# Mutations in a nanobody modelled against a Helicobacter FeoA-like protein

The starting design was a 119-residue nanobody directed at a ferrous iron transporter FeoA-like domain-containing protein from Helicobacter. All structures and binding outcomes here came from computation, not experiment.

Target sequence: MTLYEGIEGQTYKIIQIKTPDETLAHRLLSLGLTKDSQIFLERFSSNKATLAIQINHSKLALRDSEAQIIIVEPL

Starting design: EVQLVESGGGLVQPGGSLRLSCAASGRSISNYDMGWFRQAPGQEREFVALILWRDGSTDYSDSAKGRFTISRDNAKNTVYLQMNSLKPEDTGVYFCAALEFSPTYHEYWGQGTQVTVSS

A model of the two together, with the target as the first chain:
């Protein structure tokens, strides 16, 4: 399933990141978003164009397009 | 395909230095972006350093800037992390990563090498 299909308040593990461009990949890596990372899905924006996530103790915002290429499984 | 083996970890006093090596086999790393990550007990892996294959540019986490240097030797198929001015908070398992963008994105990870900074 993609992270975009996730449920608010649930924790997920990253299985795979599908075909990001290099700029996007470097952005995700610097934020700690790699294979096997654990992501807490905090909240979608009202139009689901963005979502708030937590990794370690950091809060991040992802766009819908970014969440759609992150393949996850429930933790 | 690509196999990565880290080495050079150990026990070192605060203020000390270590040089980590990441030996790659199976494929040349000349077309891979290479990185170092670390993981303290009970924490997620965190980014330390990245070196790009295309132009050799580097990026560092805030905690690594000014103290750590990533480098690569394509002839030896090896990536290095020079760590200076080590602190107890640098303690953790250090992982080497290779990033393949074509034909699809893949992350290749080593098994890690332990670094312990303690008096």
């Amino acid at each position: 399933m993609t992270l975009y299909e996730g449920i608010e308040g649930q924790t997920y593990k990253i299985i795979q990141i599908k075909t990001p461009d290099e700029t996007l990949a470097h952005r995700l890596l610097s934020l700690g978003l790699t294979k096997d990372s654990q992501i807490f899905l905090e909240r979608f924006s009202s139009n689901k164009a963005t979502l708030a996530i937590q990794i370690n103790h950091s809060k991040l915002a992802l766009r819908d397009s970014e969440a759609q290429i992150i393949i996850v499984e429930p933790l | 395909e690509v196999q990565l083996v880290e080495s050079g970890g150990g026990l070192v006093q605060p203020g000390g230095s270590l040089r980590l090596s990441c030996a790659a086999s199976g494929r040349s790393i000349s077309n891979y972006d290479m990185g170092w990550f670390r993981q303290a007990p009970g924490q997620e892996r965190e980014f330390v350093a990245l070196i790009l294959w295309r132009d050799g540019s580097t990026d560092y986490s805030d905690s690594a800037k000014g103290r750590f240097t990533i480098s690569r030797d394509n002839a030896k198929n090896t990536v290095y992390l020079q760590m200076n001015s080590l602190k107890p908070e640098d303690t953790g398992v250090y992982f080497c990563a290779a990033l393949e963008f074509s034909p699809t994105y893949h992350e290749y990870w080593g098994q890690g090498t332990q670094v312990t900074v303690s008096s």

Residues are numbered sequentially along each chain, not by an antibody scheme. The binder's three CDR loops met a target helix running through Glu22, Ala25, His26, Leu29 and Ser30, with CDR3 also reaching the target's Ile17, Pro20, Thr34 and Lys35. The binder's framework contributed too: Phe37, Arg45 and Trp109 gathered around target Thr34, Phe47 lay against target Ser30, and Glu44 hydrogen-bonded to target Gln38 and Asn56. Each round mutated the working design, meaning the best binder so far, and was judged against it.

Round 1. With serine in place of Asp33 (CDR1), leucine in place of Tyr105 and glutamine in place of Glu107 (both CDR3), the binder was predicted to bind far worse. Asp33 had hydrogen-bonded to target His26, Tyr105 had packed against target Ile17 and Pro20, and Glu107 had lain along target Thr34 and Lys35. The mutant could not be placed reliably, and no single mutation could be blamed.

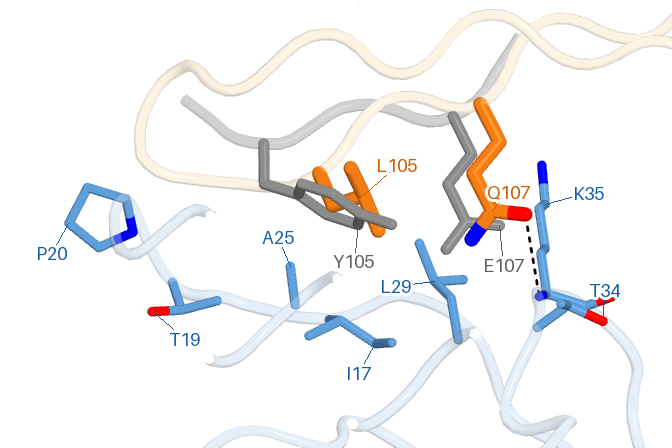
Leucine for Tyr105 and glutamine for Glu107 near target Ile17, Pro20, Thr34 and Lys35, with old side chains gray, new ones orange and target residues blue. The close-ups each come from a single predicted structure, whose polar contacts are dashed; the text follows the consensus of the predictions, so the two can differ.

Round 2. Tyrosine in place of Glu107, alone, was a large predicted loss for binding and left no dependable pose. The glutamate had hydrogen-bonded to the backbone of target Lys35, in a loop. A bulky, neutral ring probably could not reproduce that polar fit.

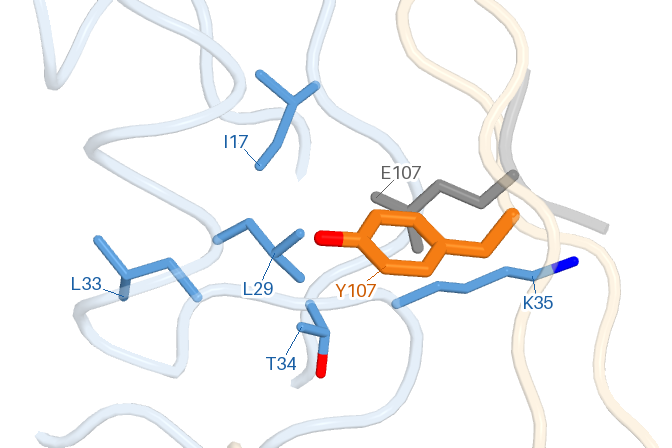
Tyrosine for Glu107, beside target Thr34 and Lys35.

Round 3. The CDR3 mutant with leucine in place of Phe101, valine in place of Tyr105 and leucine in place of Glu107 looked like a long step backward in modelled binding. Phe101 had rested on target Glu22 and Ala25. No convincing pose emerged, and although Glu107 was again missing, the three effects could not be separated.

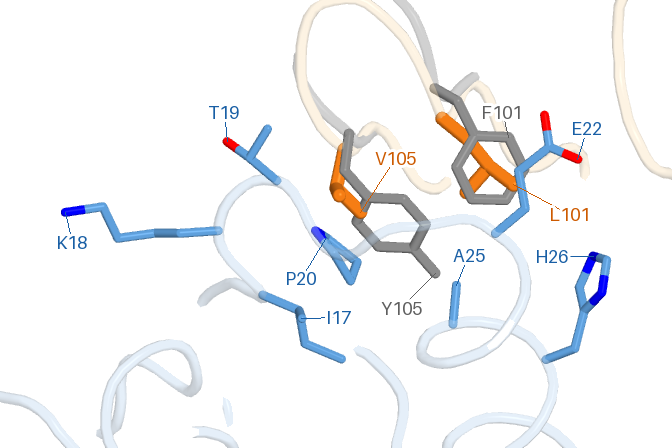
Leucine for Phe101 and valine for Tyr105, laid onto the earlier pose near target Ile17, Pro20, Glu22 and Ala25.

Round 4. The model suggested that histidine in place of Arg54, in CDR2, severely hindered recognition of the target. The arginine had only grazed target Glu22, yet the mutant had no reliable pose. Losing a positive charge near that acid may have mattered, but the contacts did not explain so large an effect.

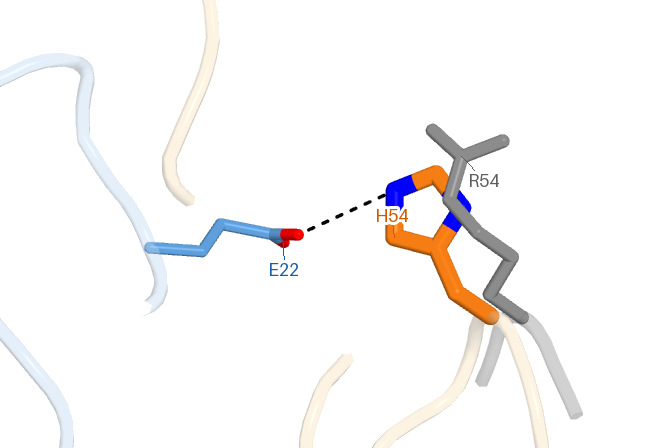
Histidine for Arg54, near target Glu22.

Round 5. With serine in place of Leu50, phenylalanine in place of Leu52 and tryptophan in place of Phe101, the binder was expected to bind far worse. Both CDR2 leucines had packed against target His26, so this round reshaped much of the surface facing the helix. The pose became uncertain, and the cause was not isolated.

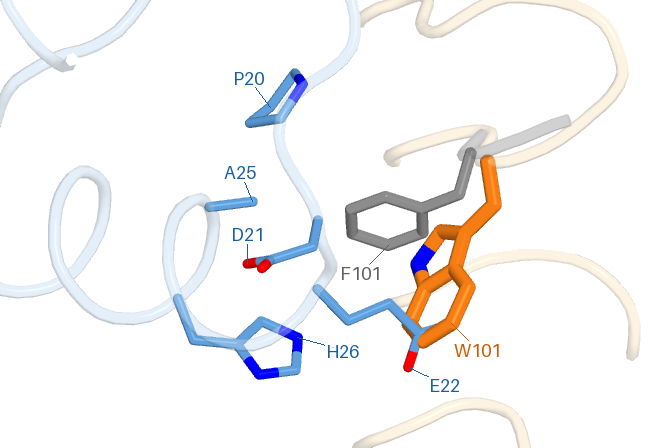
Tryptophan for Phe101, laid onto the earlier pose near target Glu22, Ala25 and His26.

Round 6. Proline in place of Phe101 was a predicted loss for binding, again without a trustworthy pose. Proline offers little surface to replace the ring's contact with target Glu22 and Ala25, and it may also have constrained the CDR3 backbone.

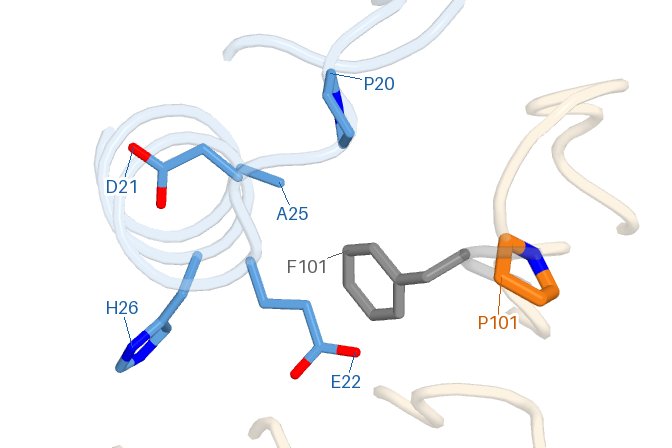
Proline for Phe101, near target Glu22, Ala25 and His26.

Round 7. The mutant with isoleucine in place of Leu99, in CDR3, looked like an improvement in computed binding and became the working design. Both side chains packed against target Leu29. The binder's Tyr105 exchanged target Pro20 for Ala25, and its Glu44 gained contact with target Ile55, suggesting that the different branching reseated the binder while preserving a hydrophobic contact.

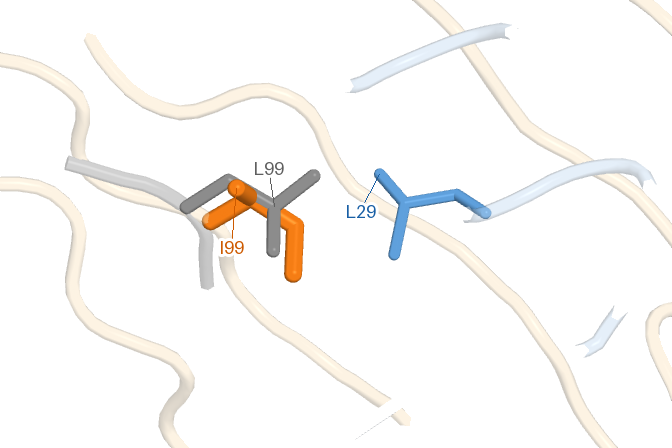
Isoleucine for Leu99, beside target Leu29.

Round 8. The model suggested that valine in place of Thr104, in CDR3, left recognition essentially unaffected. Neither side chain touched the target consistently, and two packing contacts elsewhere lapsed at no evident cost. Threonine was retained.

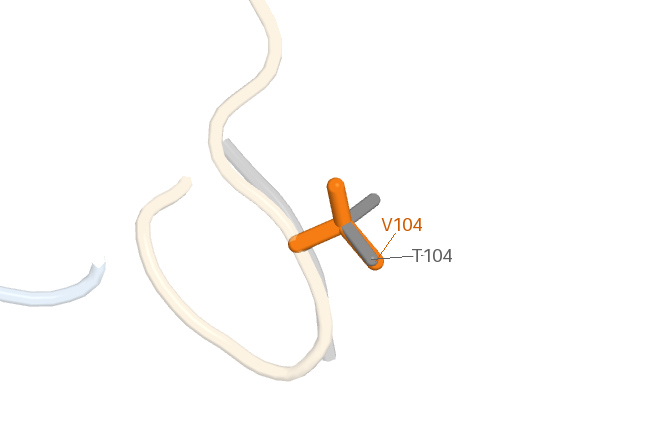
Valine for Thr104, with no target residue close enough to be drawn.

Round 9. With serine alone in place of Asp33, the binder was predicted to bind about as well as before. Serine kept the hydrogen bond to target His26 and removed a negative charge close to target Glu22, which the binder's Trp53 now engaged. Lost framework contacts, including Glu44's bond to target Asn56, may have offset this. The mutation was not kept.

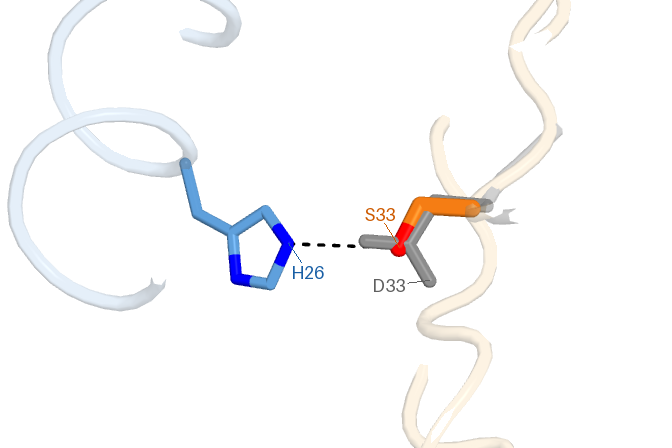
Serine for Asp33, beside target His26.

Round 10. Leucine in place of Tyr105 was a loss for predicted binding. It kept contact with target Ala25 and formed a backbone hydrogen bond with target Thr19, but no longer packed against target Ile17. The framework's Phe37 and Phe47 also left target Leu29. The new bonding apparently did not repay the lost packing.

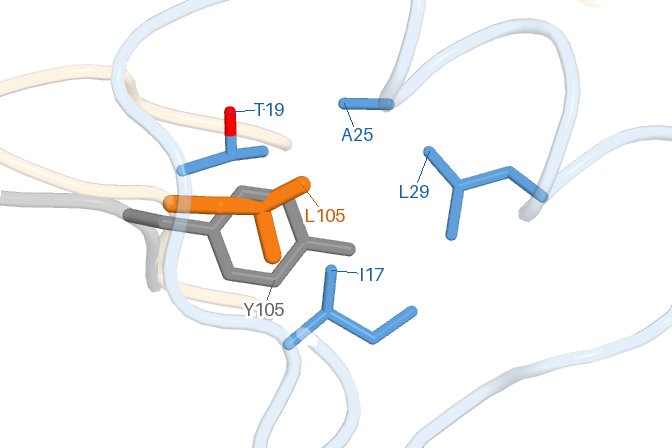
Leucine for Tyr105, among target Ile17, Thr19, Ala25 and Leu29.

Round 11. The mutant with glutamate in place of Asp33, tyrosine in place of Leu50 and lysine in place of Leu52 looked like a step backward in the predictions. All three new residues touched target His26, and Glu33 kept the hydrogen bond, while the binder's Phe47 lost target Leu29. Larger side chains may have crowded the helix, but the contacts singled out no cause.

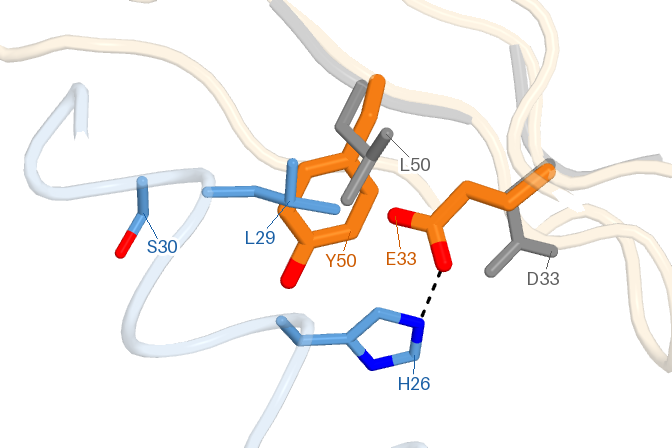
Glutamate for Asp33 and tyrosine for Leu50, near target His26, Leu29 and Ser30.

Round 12. The model suggested that arginine in place of Trp53, in CDR2, enhanced recognition. Tryptophan had only brushed target Glu22, whereas arginine formed a salt bridge with it and disturbed no other contact. Charge pairing was the likely source of the gain, and Arg53 joined Ile99 in the working design.

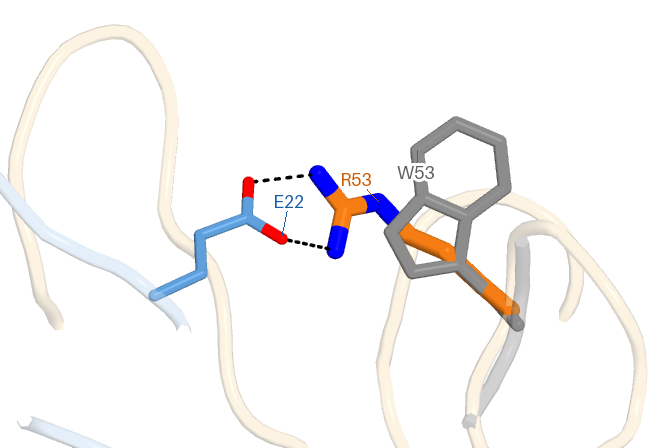
Arginine for Trp53, beside target Glu22.

Round 13. With lysine in place of Phe101, the binder was expected to bind worse. Lysine still packed against target Glu22 and Ala25 and added a salt bridge to Glu22. Around target His26, however, the binder lost Asp33's hydrogen bond and Leu52's packing, though Asp59 gained a bond there. A flexible, charged chain seemed a poor substitute for the flat ring.

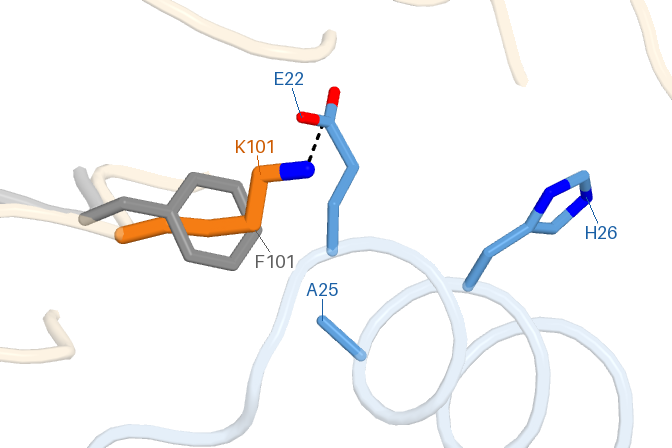
Lysine for Phe101, near target Glu22, Ala25 and His26.

Round 14. Serine in place of Asp33, glycine in place of Ser102 and valine in place of Tyr105 were together a predicted gain for binding, and all three were carried forward. Val105 packed against target Ile17 and made a backbone hydrogen bond with that strand residue. Gly102, in CDR3, skimmed target Thr19 and Pro20, which serine had not steadily reached. Ser33 made no lasting contact, but the binder's Asp59 hydrogen-bonded to target His26 and Phe101 extended onto it. Arg53's salt bridge was lost. A smaller side chain and a flexible glycine may have let CDR3 settle against the strand, though no mutation could be credited individually.

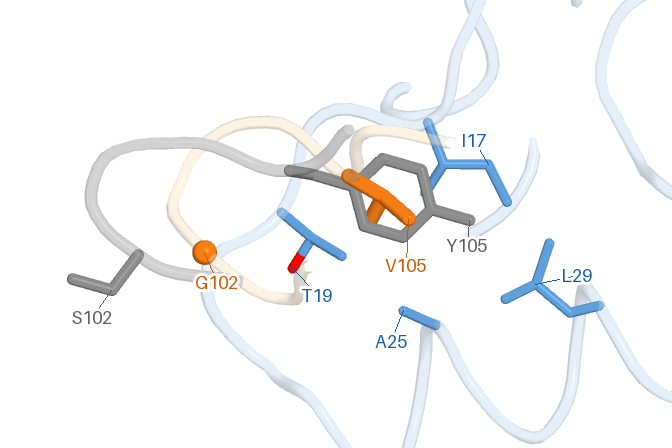
Valine for Tyr105 and glycine for Ser102, near target Ile17, Thr19, Ala25 and Leu29.

Round 15. The mutant with histidine in place of Asp59, in CDR2, looked like a setback for modelled binding. Histidine still touched target His26 but no longer hydrogen-bonded to it, and the binder's Leu52 lost its contact there. A short carboxylate was probably the better partner for the target's imidazole ring.

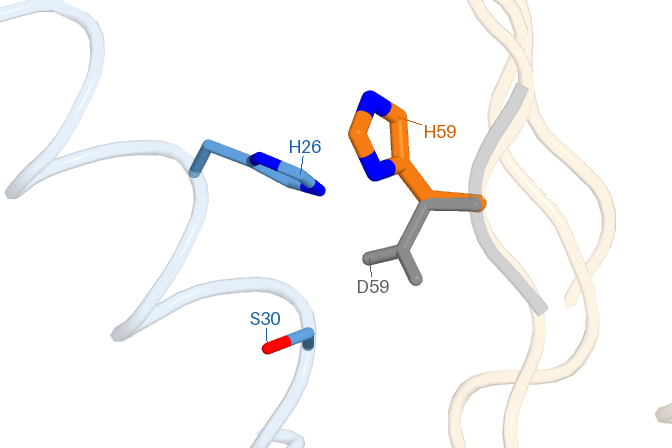
Histidine for Asp59, near target His26 and Ser30.

Round 16. The model suggested that isoleucine in place of Val105 hindered recognition. It kept both interactions with target Ile17 and reached target Ala25, while the binder's Ser33 regained target His26 and Arg53 recovered its salt bridge. Against this, Asp59 left target His26 and Glu44 left target Ile55. The extra carbon may have nudged the binder into a less favorable position.

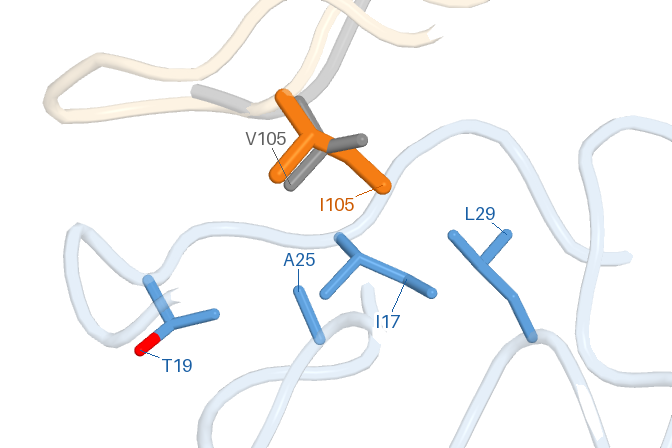
Isoleucine for Val105, among target Ile17, Thr19, Ala25 and Leu29.

Round 17. With threonine in place of Val105, the binder was predicted to bind about the same. Threonine, which is similar in shape, kept the backbone bond to target Ile17 but lost the packing against it, while the binder's Thr104 picked up target Lys18. Compact shape apparently mattered more here than hydrophobicity. Valine stayed.

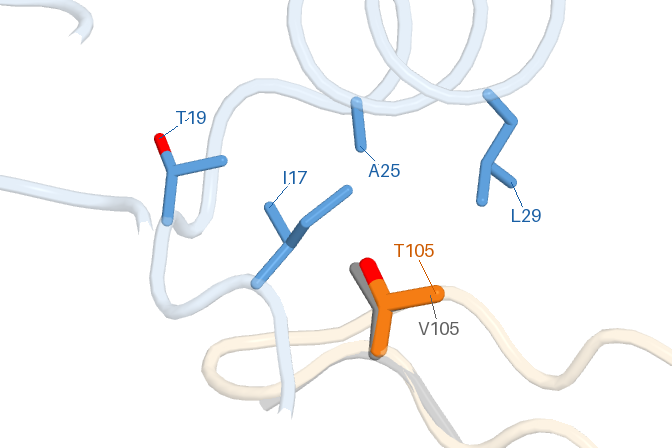
Threonine for Val105, among target Ile17, Thr19, Ala25 and Leu29.

Round 18. Arginine in place of Phe101 was a large loss for computed binding. The ring had covered target Glu22, Ala25, His26 and Leu29, whereas arginine touched only Glu22, forming a salt bridge. The binder's Glu44 also lost its bond to target Gln38 and its contact with Ile55. As with lysine, charge pairing apparently could not replace the aromatic surface.

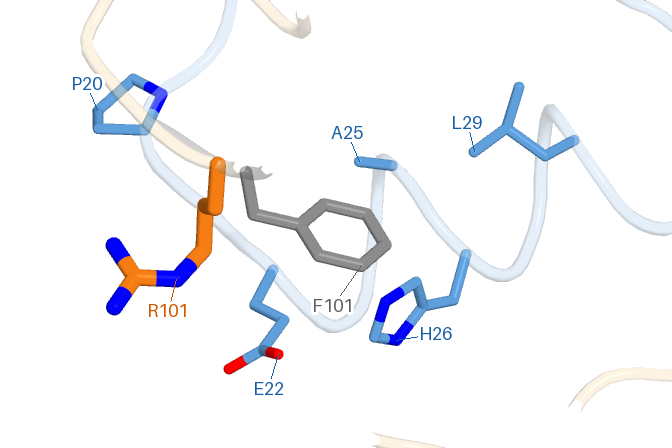
Arginine for Phe101, near target Glu22, Ala25, His26 and Leu29.

The best design was the one from round 14, which differed from the start by Ser33, Arg53, Ile99, Gly102 and Val105. It was predicted to bind far better than the starting design, and its interface was modelled with confidence.

Final design: EVQLVESGGGLVQPGGSLRLSCAASGRSISNYSMGWFRQAPGQEREFVALILRRDGSTDYSDSAKGRFTISRDNAKNTVYLQMNSLKPEDTGVYFCAAIEFGPTVHEYWGQGTQVTVSS

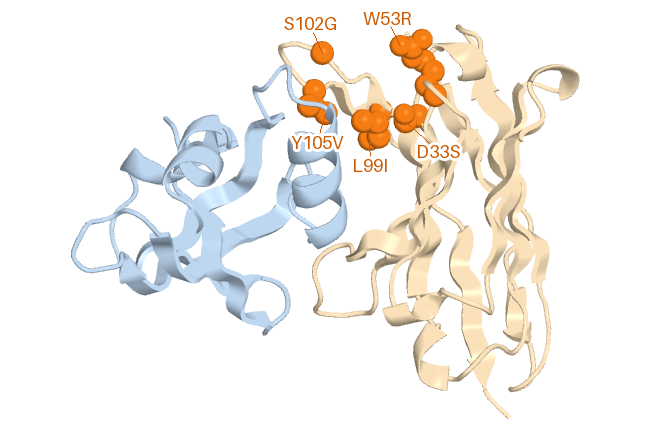
The final complex, with the target pale blue, the binder pale orange and the side chains that differ from the start as orange spheres.

On the target's helix, the predictions favored phenylalanine at binder position 101, isoleucine at 99 against target Leu29, and leucines at 50 and 52 with aspartate at 59 around target His26. Arginine at 53 and 54, near target Glu22, was also preferred, although neither formed a salt bridge in the final model. Along the target's strand, they favored a compact valine or threonine at 105, in a Gly102-containing loop whose backbone bonded to target Ile17 and Thr19. At the target's Thr34–Lys35 loop they favored keeping Glu107, which was flanked by the untested framework contacts of Phe37, Glu44, Arg45 and Trp109.

The predictions argued against replacing Glu107, against proline or a positive charge at 101, against histidine at 54 or 59, and against leucine or isoleucine at 105. An added salt bridge or hydrogen bond did not reliably help when it came at the expense of existing packing.